# Designing an antibody Fv against the UPF0102 protein BVG79_00261

The target is BVG79_00261, a UPF0102 protein from Rhodobacterales; the sequence used may be a single domain of it. The site spans its C-terminal stretch, two helical segments and a loop leading into a strand.

Target: MTNGLRNTLQGAAAEDAVLRHYQALGANLLHRRWRGAGAEIDLILQHADLTLFVEVKSAPTFDRAAFALSPAQAQRIIRAADSYMAGRLQPTRLDLALVDGQGHVRVIENAFFI

Starting Fv: VH: QVQLQQSRAELARPGASVKMSCKASGYDFTRYIMQWVKQRPGQALEWIGYILSLGNIAKNNQKFKDKATLTADKSSSTAYMQLSSLTSDDSAVYYCARGPSIFGYWGQGTTLTVSS VL: DIVLTQSPAILSVTPGDSVSLSCRASQSIALLLHWYQQRSHESPRLLITYIVTLASGIPSRFSGNGSGTDFTLNINSVETEDFGMYFCQQTFDLPFTFGGGTKLEIK

Predicted structure:
Amino acid sequence: MTNGLRNTLQGAAAEDAVLRHYQALGANLLHRRWRGAGAEIDLILQHADLTLFVEVKSAPTFDRAAFALSPAQAQRIIRAADSYMAGRLQPTRLDLALVDGQGHVRVIENAFFI
Amino acid sequence: QVQLQQSRAELARPGASVKMSCKASGYDFTRYIMQWVKQRPGQALEWIGYILSLGNIAKNNQKFKDKATLTADKSSSTAYMQLSSLTSDDSAVYYCARGPSIFGYWGQGTTLTVSS
Amino acid sequence: DIVLTQSPAILSVTPGDSVSLSCRASQSIALLLHWYQQRSHESPRLLITYIVTLASGIPSRFSGNGSGTDFTLNINSVETEDFGMYFCQQTFDLPFTFGGGTKLEIK
Repeated sequence: MTNGLRNTLQGAAAEDAVLRHYQALGANLLHRRWRGAGAEIDLILQHADLTLFVEVKSAPTFDRAAFALSPAQAQRIIRAADSYMAGRLQPTRLDLALVDGQGHVRVIENAFFI
Repeated sequence: QVQLQQSRAELARPGASVKMSCKASGYDFTRYIMQWVKQRPGQALEWIGYILSLGNIAKNNQKFKDKATLTADKSSSTAYMQLSSLTSDDSAVYYCARGPSIFGYWGQGTTLTVSS
Repeated sequence: DIVLTQSPAILSVTPGDSVSLSCRASQSIALLLHWYQQRSHESPRLLITYIVTLASGIPSRFSGNGSGTDFTLNINSVETEDFGMYFCQQTFDLPFTFGGGTKLEIK
């Protein structure tokens, strides 16, 4: 088993934890790992009239997970979210979801690329 | 219920430094960025930078990189901005604000007067 | 730096008028455009995020539209409490920047 495969399994588990977190708040999944405009968005959800774009970062601690955010990645994902909306003027929000080493989820709302 | 309480007005001489604070209450301080904004009398808003208390991740407007230092203390839910090498151009009201969100909140502002 | 140009600089109206305030970006900022209101002697307050999303507690007479580089804040039937300054802000790229503002004043 290579490190790349182990990291992939950890990433999928983190995305599952984040998805469950939002579903418990009443959100519904629209897309997972959606691709557009040259980037991939980890989760796209609907909560009432709000379309949520979520980037998932995991690390042993929340502090370390927050540090994994890249401005360049954030810009590409913002362009992908804009492409997904395709000119529709609907409520949107971009969130950064952090997962610690115990699988706990913390969301930073409206802070996608920070 | 959400409140951002900024420190008192400051009077300083050119060349000095000041450190102002923004104490957050009514929400989880680690779930939102804190922005800092400058406004000179009768003028537009100017973005200084932001701080994310998780990891103490700060991003400054390049214009302020040698002027403003942003930090945060998770245990006291307080963001700080230190302004150094003060000149009369630094005289302004400084706001902290919880980032652009459906709950965007601003502090009351801290007035800094720099005079000889 | 991304420049946001607001027009007009001053807009004089009578309460009950409907108005549109313009914000133009020097490059595409996707959906990362936000609007703030600042009444005289007050802190700014958030009106709209992501072009169209009304902030909590903001009345429905406020609305936003636009895309890419051209954005508009609409106020249907201006009320006396609406007079003051209006700023747009982009959070697409560092440094974040504000427009120069539009002053909405009573005619």

Nothing here is measured: a model predicts the structures, and every effect on binding comes from its assessment of the interface.

H: and L: mark the binder's heavy and light chains, numbered sequentially along each; unprefixed residues belong to the target. Each design is built on the best design so far and compared with it, and its mutations are carried forward only if it ranks better.

## The heavy chain's second and third loops

H:G55 makes a backbone hydrogen bond to D63. What happens with H:G55D?

Prediction: The design ranks far worse, and the model cannot place it confidently on the target. Aspartate would bring negative charge near D63, and the loop may also need glycine's small size or flexibility.

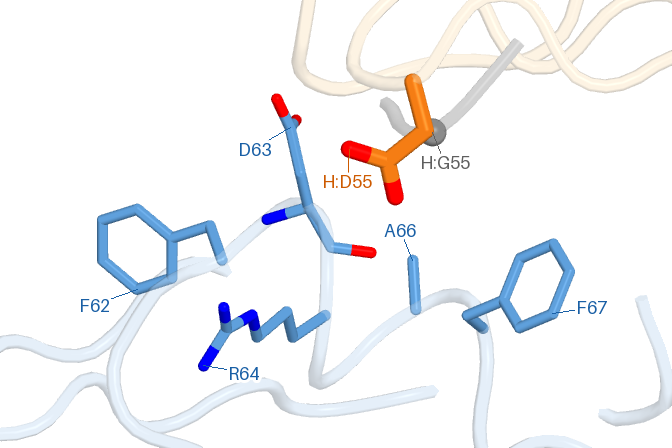
H:G55D, laid onto the earlier design's pose, near F62, D63, R64, A66 and F67, with the old side chain gray, the new one orange and target residues blue. Only one of the repeated predictions is pictured each time, with dashes for its possible hydrogen bonds; the text follows the consensus of the predictions, so the two can differ.

H:Y50 packs on I114, H:G99 has no steady contact, and H:I102 grazes N110. How does H:Y50N/H:G99S/H:I102Q fare?

Prediction: The set is predicted to improve binding, and all three mutations stay. H:N50 hydrogen-bonds to the F113 backbone, H:S99 has no steady partner, and H:Q102 brushes R93, E109 and N110. Polar groups may suit the exposed backbone at the target's tail, but this design cannot apportion the credit.

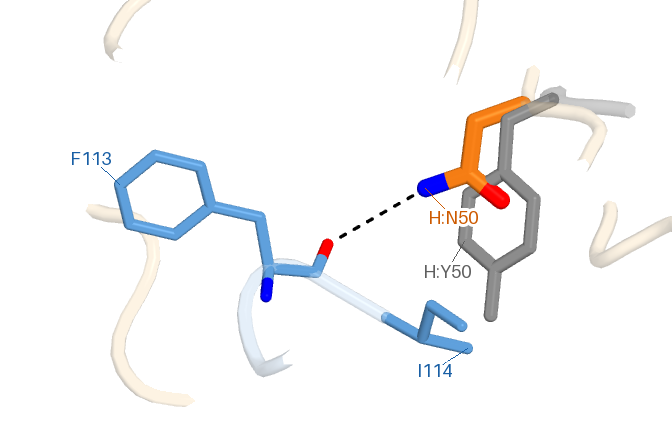
H:Y50N beside F113 and I114.

Back at H:G55, whose backbone bonds to the acidic D63, what does H:G55R do?

Prediction: It too ranks far worse, with no trustworthy pose. Since both charges fare badly, the likelier problem is lack of room or a backbone shape that favors glycine.

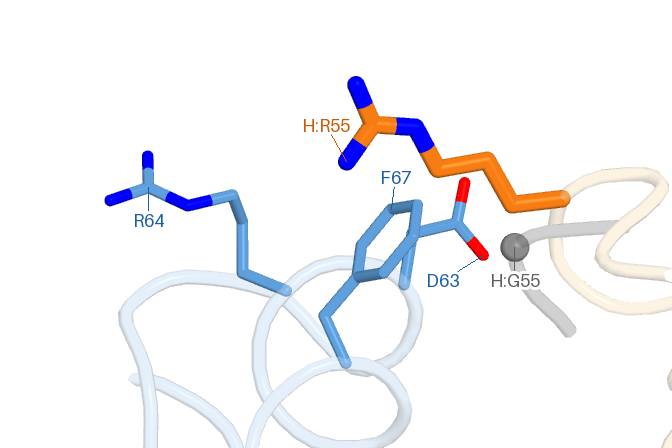
H:G55R near D63, R64 and F67.

## The light chain's first and second loops

L:T53 rests on P91 in the target's loop. What is the effect of L:T53W?

Prediction: The mutation is predicted to be harmful. Tryptophan still lies on P91 but finds no further partner, so this spot may offer no pocket for a large ring.

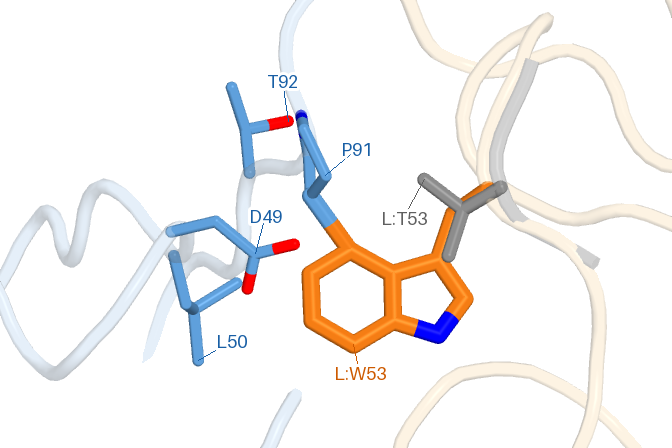
L:T53W with D49, L50, P91 and T92.

Nearby, L:I51 packs on L89. How does L:I51V compare?

Prediction: This design ranks worse. Valine, one carbon shorter, hardly reaches L89, and the weakened hydrophobic contact is a plausible cause.

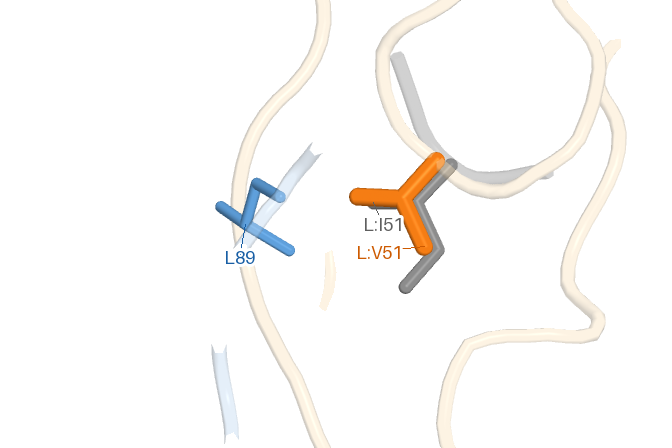
L:I51V opposite L89.

L:L32 sits against I78 on a target helix. What follows from L:L32M?

Prediction: The design is predicted to bind more tightly and becomes the best design so far. Methionine keeps the I78 contact, while L:L31 picks up D82 and T92 and loses M85, and L:I51 leaves L89. A flexible, unbranched side chain may let the light chain settle more comfortably.

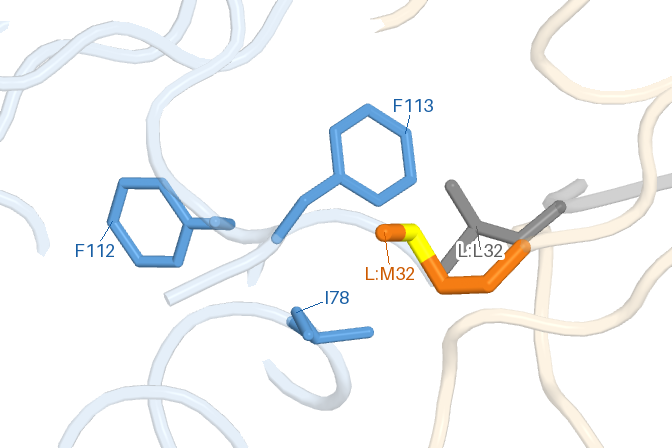
L:L32M with I78, F112 and F113.

## The heavy chain along the last strand and its neighboring helix

H:L52 packs on I108 in the target's last strand. What comes of H:L52T?

Prediction: Binding is predicted to diminish. Threonine holds no steady contact, H:Y32 loses E109, and H:I57 loses A66. Leucine probably provides a hydrophobic anchor that a shorter, polar residue cannot.

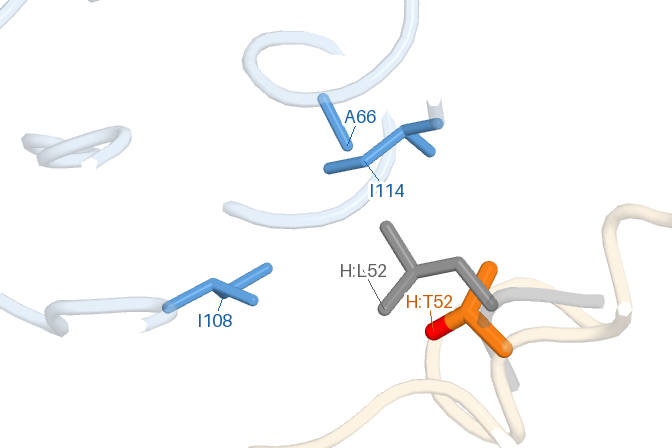
H:L52T near A66, I108 and I114.

H:Y32 both hydrogen-bonds to E109 and packs against it. How does H:Y32L rank?

Prediction: It ranks better and is carried forward. Leucine has no lasting target contact, but neighboring H:I33 now packs on I108. Removing the ring may let the loop fit the strand more closely, so a drawn hydrogen bond is not necessarily worth keeping.

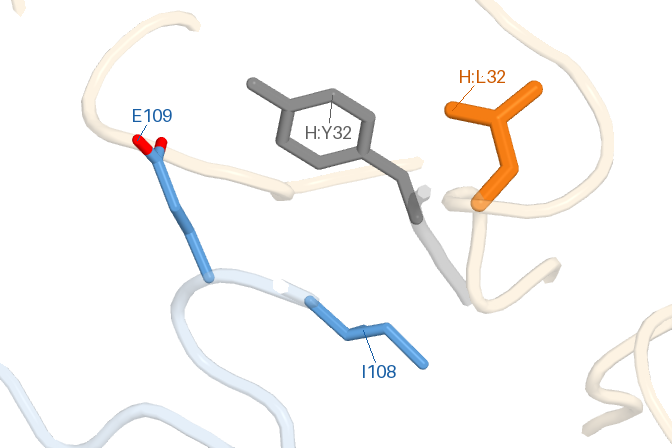
H:Y32L beside I108 and E109.

H:I57 covers A66 and F67. Does H:I57V make a difference?

Prediction: The mutation is predicted to be harmless, though no gain, and isoleucine stays. Valine retains both contacts and also touches I114, suggesting that either branched hydrophobic residue serves.

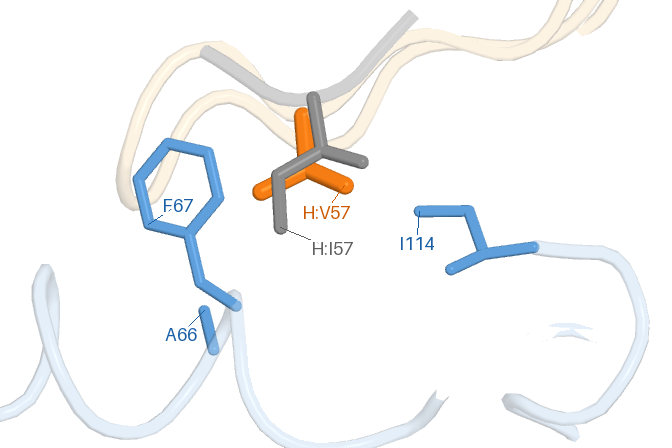
H:I57V with A66, F67 and I114.

## The third loops and the strand edges

L:F92 lies along Q75, I78 and R79. What does L:F92L change?

Prediction: The ranking is about the same, so phenylalanine remains. Leucine packs on I78 and makes a backbone hydrogen bond to Q75. An aromatic ring seems unnecessary as long as I78 is covered.

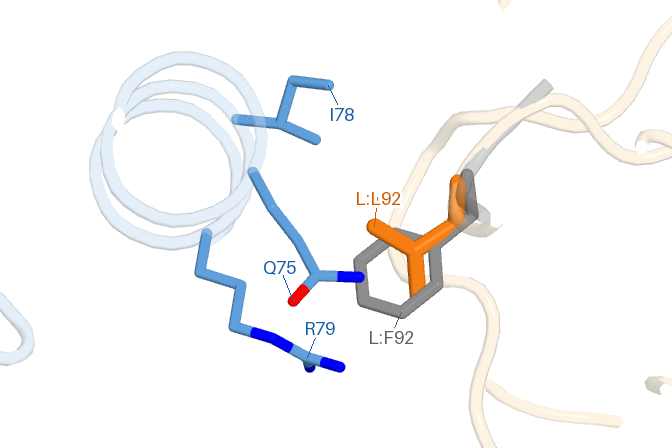
L:F92L against Q75, I78 and R79.

H:R31 packs on R106 and hydrogen-bonds to the V107 backbone; H:I33 touches I108, A111 and I114; L:T53 contacts P91 and bonds to the T92 backbone. What about H:R31K/H:I33P/L:T53A?

Prediction: Together they are predicted to impair binding severely. Lysine only skims V107 to E109, proline scarcely meets I108, and alanine keeps P91 without the hydrogen bond. Losing both packing and backbone bonds probably explains the drop, though no single mutation can be blamed.

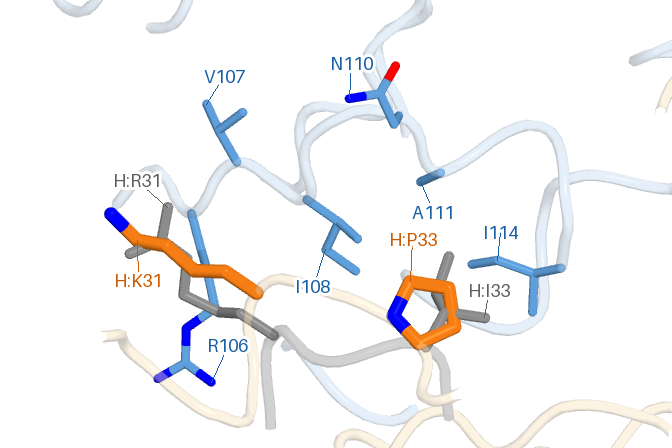
H:R31K and H:I33P with R106, V107, I108, N110, A111 and I114.

H:R98 makes only glancing contact with E109. Where does H:R98M land?

Prediction: It is predicted to boost binding and joins the best design so far. Methionine has no steady target contact, yet H:S99 gains a backbone hydrogen bond to N110, and H:S101 bonds to R93 and, through backbone, to E109. The effect looks indirect, perhaps a repositioning of the loop.

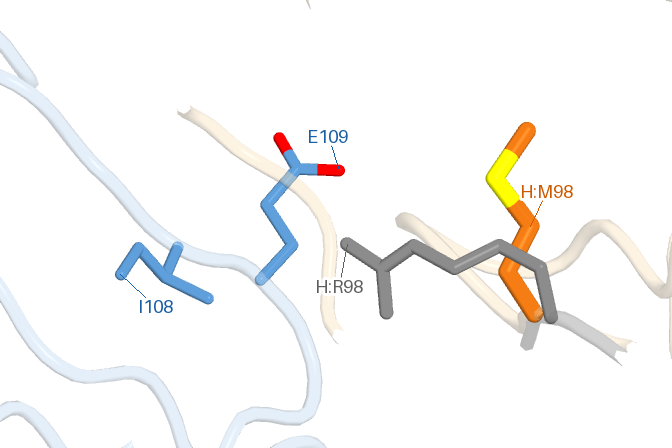
H:R98M near I108 and E109.

L:F96 packs on the terminal I114. What does L:F96Y bring?

Prediction: The design ranks about level and is not adopted. Tyrosine gives up I114 and just brushes F112, which suggests that this particular contact contributes little.

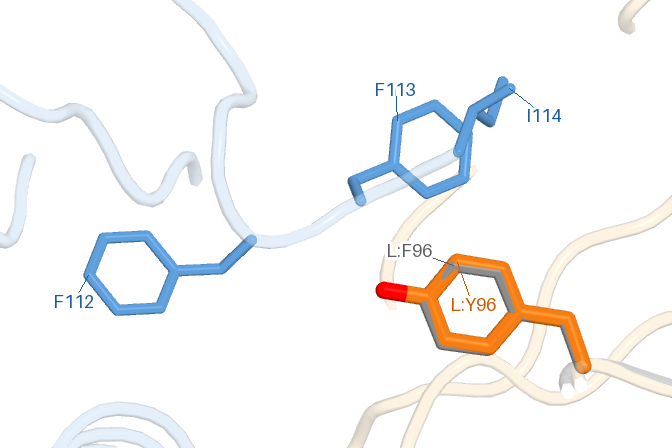
L:F96Y with F112, F113 and I114.

## Around R106, D63 and the hydrophobic tail

H:T30 packs on R106 and hydrogen-bonds to it, H:L54 lies on F62 and D63, and L:H34 touches F113. How does H:T30Y/H:L54E/L:H34F turn out?

Prediction: The design is predicted to bind more weakly. Tyrosine keeps the R106 packing without the hydrogen bond, and phenylalanine has no steady contact. Glutamate gains a salt bridge to R106 and a bond to the D63 backbone, but sits near D63's like charge. The salt bridge between H:R31 and E109 disappears, as does H:S99's hold on N110 and F113. These costs may outweigh the gains, but the mutations cannot be separated.

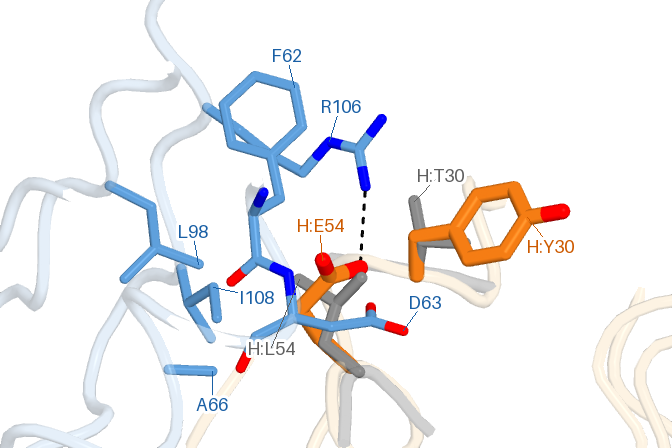
H:L54E and H:T30Y with F62, D63, A66, L98, R106 and I108.

H:S99 now makes a backbone hydrogen bond to N110 and packs on F113. What happens with H:S99G, which restores the starting residue?

Prediction: The reversal ranks worse. Glycine barely meets N110, H:S101 loses its bond to R93, and H:R31 its salt bridge to E109. Serine therefore helps in this background, probably by steadying the loop as well as touching F113.

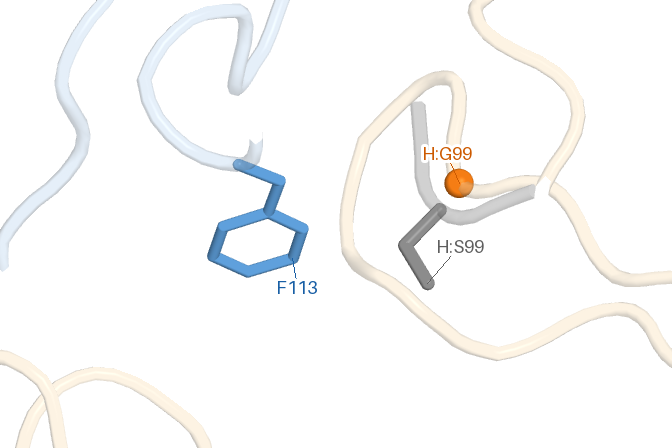
H:S99G beside F113.

L:Y50 spreads over T92, R93 and L94 and hydrogen-bonds to N110. What is the result of L:Y50K?

Prediction: Predicted binding is essentially unchanged, and tyrosine stays. Lysine keeps T92, L94 and the N110 bond, though not R93. A long side chain with a polar tip seems sufficient.

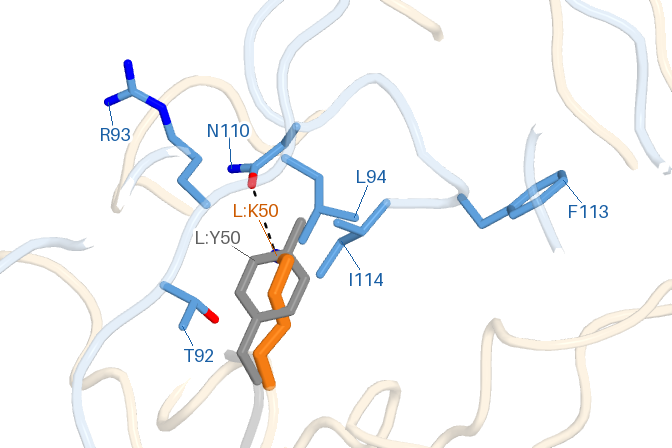
L:Y50K with T92, R93, L94, N110, F113 and I114.

H:G55 bonds through backbone to D63, H:I57 covers A66 and F67, and L:F96 touches I114. How does H:G55A/H:I57G/L:F96L perform?

Prediction: The combination is predicted to be harmful. Alanine packs on D63 and F67 but lacks the hydrogen bond, glycine leaves A66 and F67, and leucine shifts to F113. The salt bridges from H:K74 to D63 and H:R31 to E109 are lost too. A loosened grip on the helix is a plausible cause, although the individual effects are unresolved.

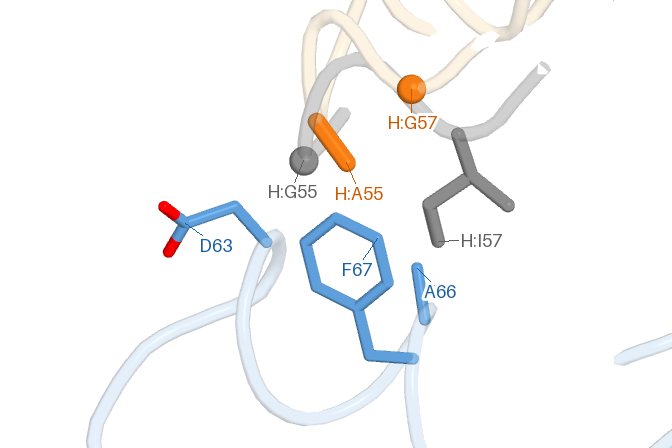
H:G55A and H:I57G with D63, A66 and F67.

L:H34 packs on F113. What does L:H34Y do there?

Prediction: The mutation is predicted to be neutral and is left out. Tyrosine also packs on F113, while L:T49 loses that contact and L:Y50 gains a bond to the L94 backbone. Either ring appears to fit.

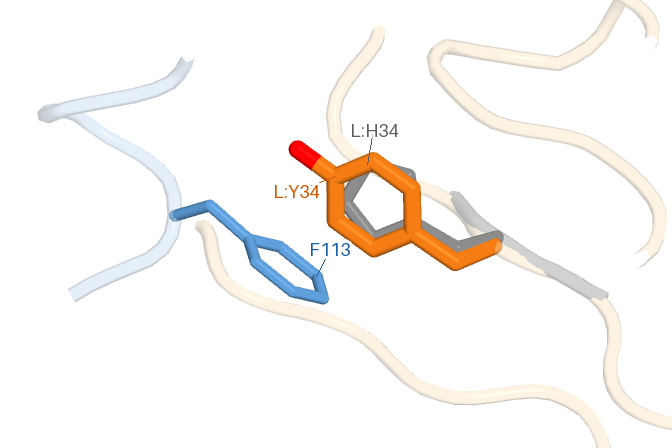
L:H34Y against F113.

## The whole interface

The best design overall is the one that introduces H:R98M. It also carries H:Y32L, H:Y50N, H:G99S, H:I102Q and L:L32M, ranks far better than the start, and has a confidently predicted interface.

Final Fv: VH: QVQLQQSRAELARPGASVKMSCKASGYDFTRLIMQWVKQRPGQALEWIGNILSLGNIAKNNQKFKDKATLTADKSSSTAYMQLSSLTSDDSAVYYCAMSPSQFGYWGQGTTLTVSS VL: DIVLTQSPAILSVTPGDSVSLSCRASQSIALMLHWYQQRSHESPRLLITYIVTLASGIPSRFSGNGSGTDFTLNINSVETEDFGMYFCQQTFDLPFTFGGGTKLEIK

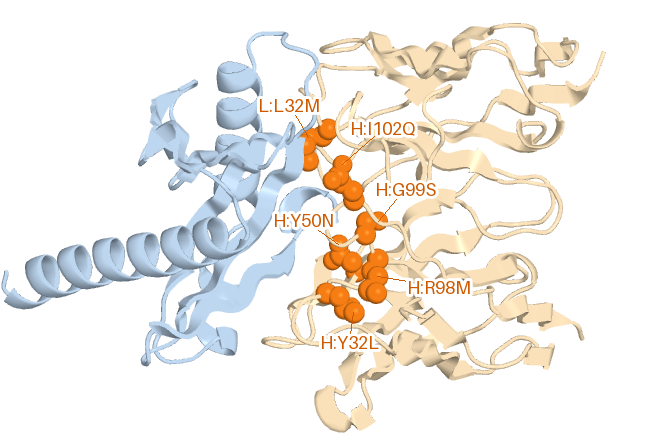
The final complex, target pale blue and binder pale orange, with side chains that differ from the start shown as orange spheres.

## What the target wants from a binder

The predictions favor hydrophobic cover for I108, from H:L52 and H:I33, and for A66 and F67, from isoleucine or valine at H:57. Beside D63 they favor glycine at H:55. On the light chain, they prefer methionine to leucine at L:32 against I78, with phenylalanine or leucine at L:92, isoleucine at L:51 and threonine over tryptophan at L:53.

The C-terminal stretch appears to want polar partners alongside that packing: H:T30 at R106, H:R31 at V107 and E109, H:S99 and H:S101 at N110, and H:N50 at the tail's backbone. Leucine at H:32 and methionine at H:98 are favored without steady contacts of their own, probably because they help their neighbors fit. L:34, L:50 and L:96 each tolerate an alternative tested alone.

Above all, the predictions argue against a charged side chain at H:55. They also disfavor shortening H:L52 or L:I51, adding great bulk at L:53, returning H:99 to glycine, and combinations that strip away the contacts with the last strand or the D63 helix.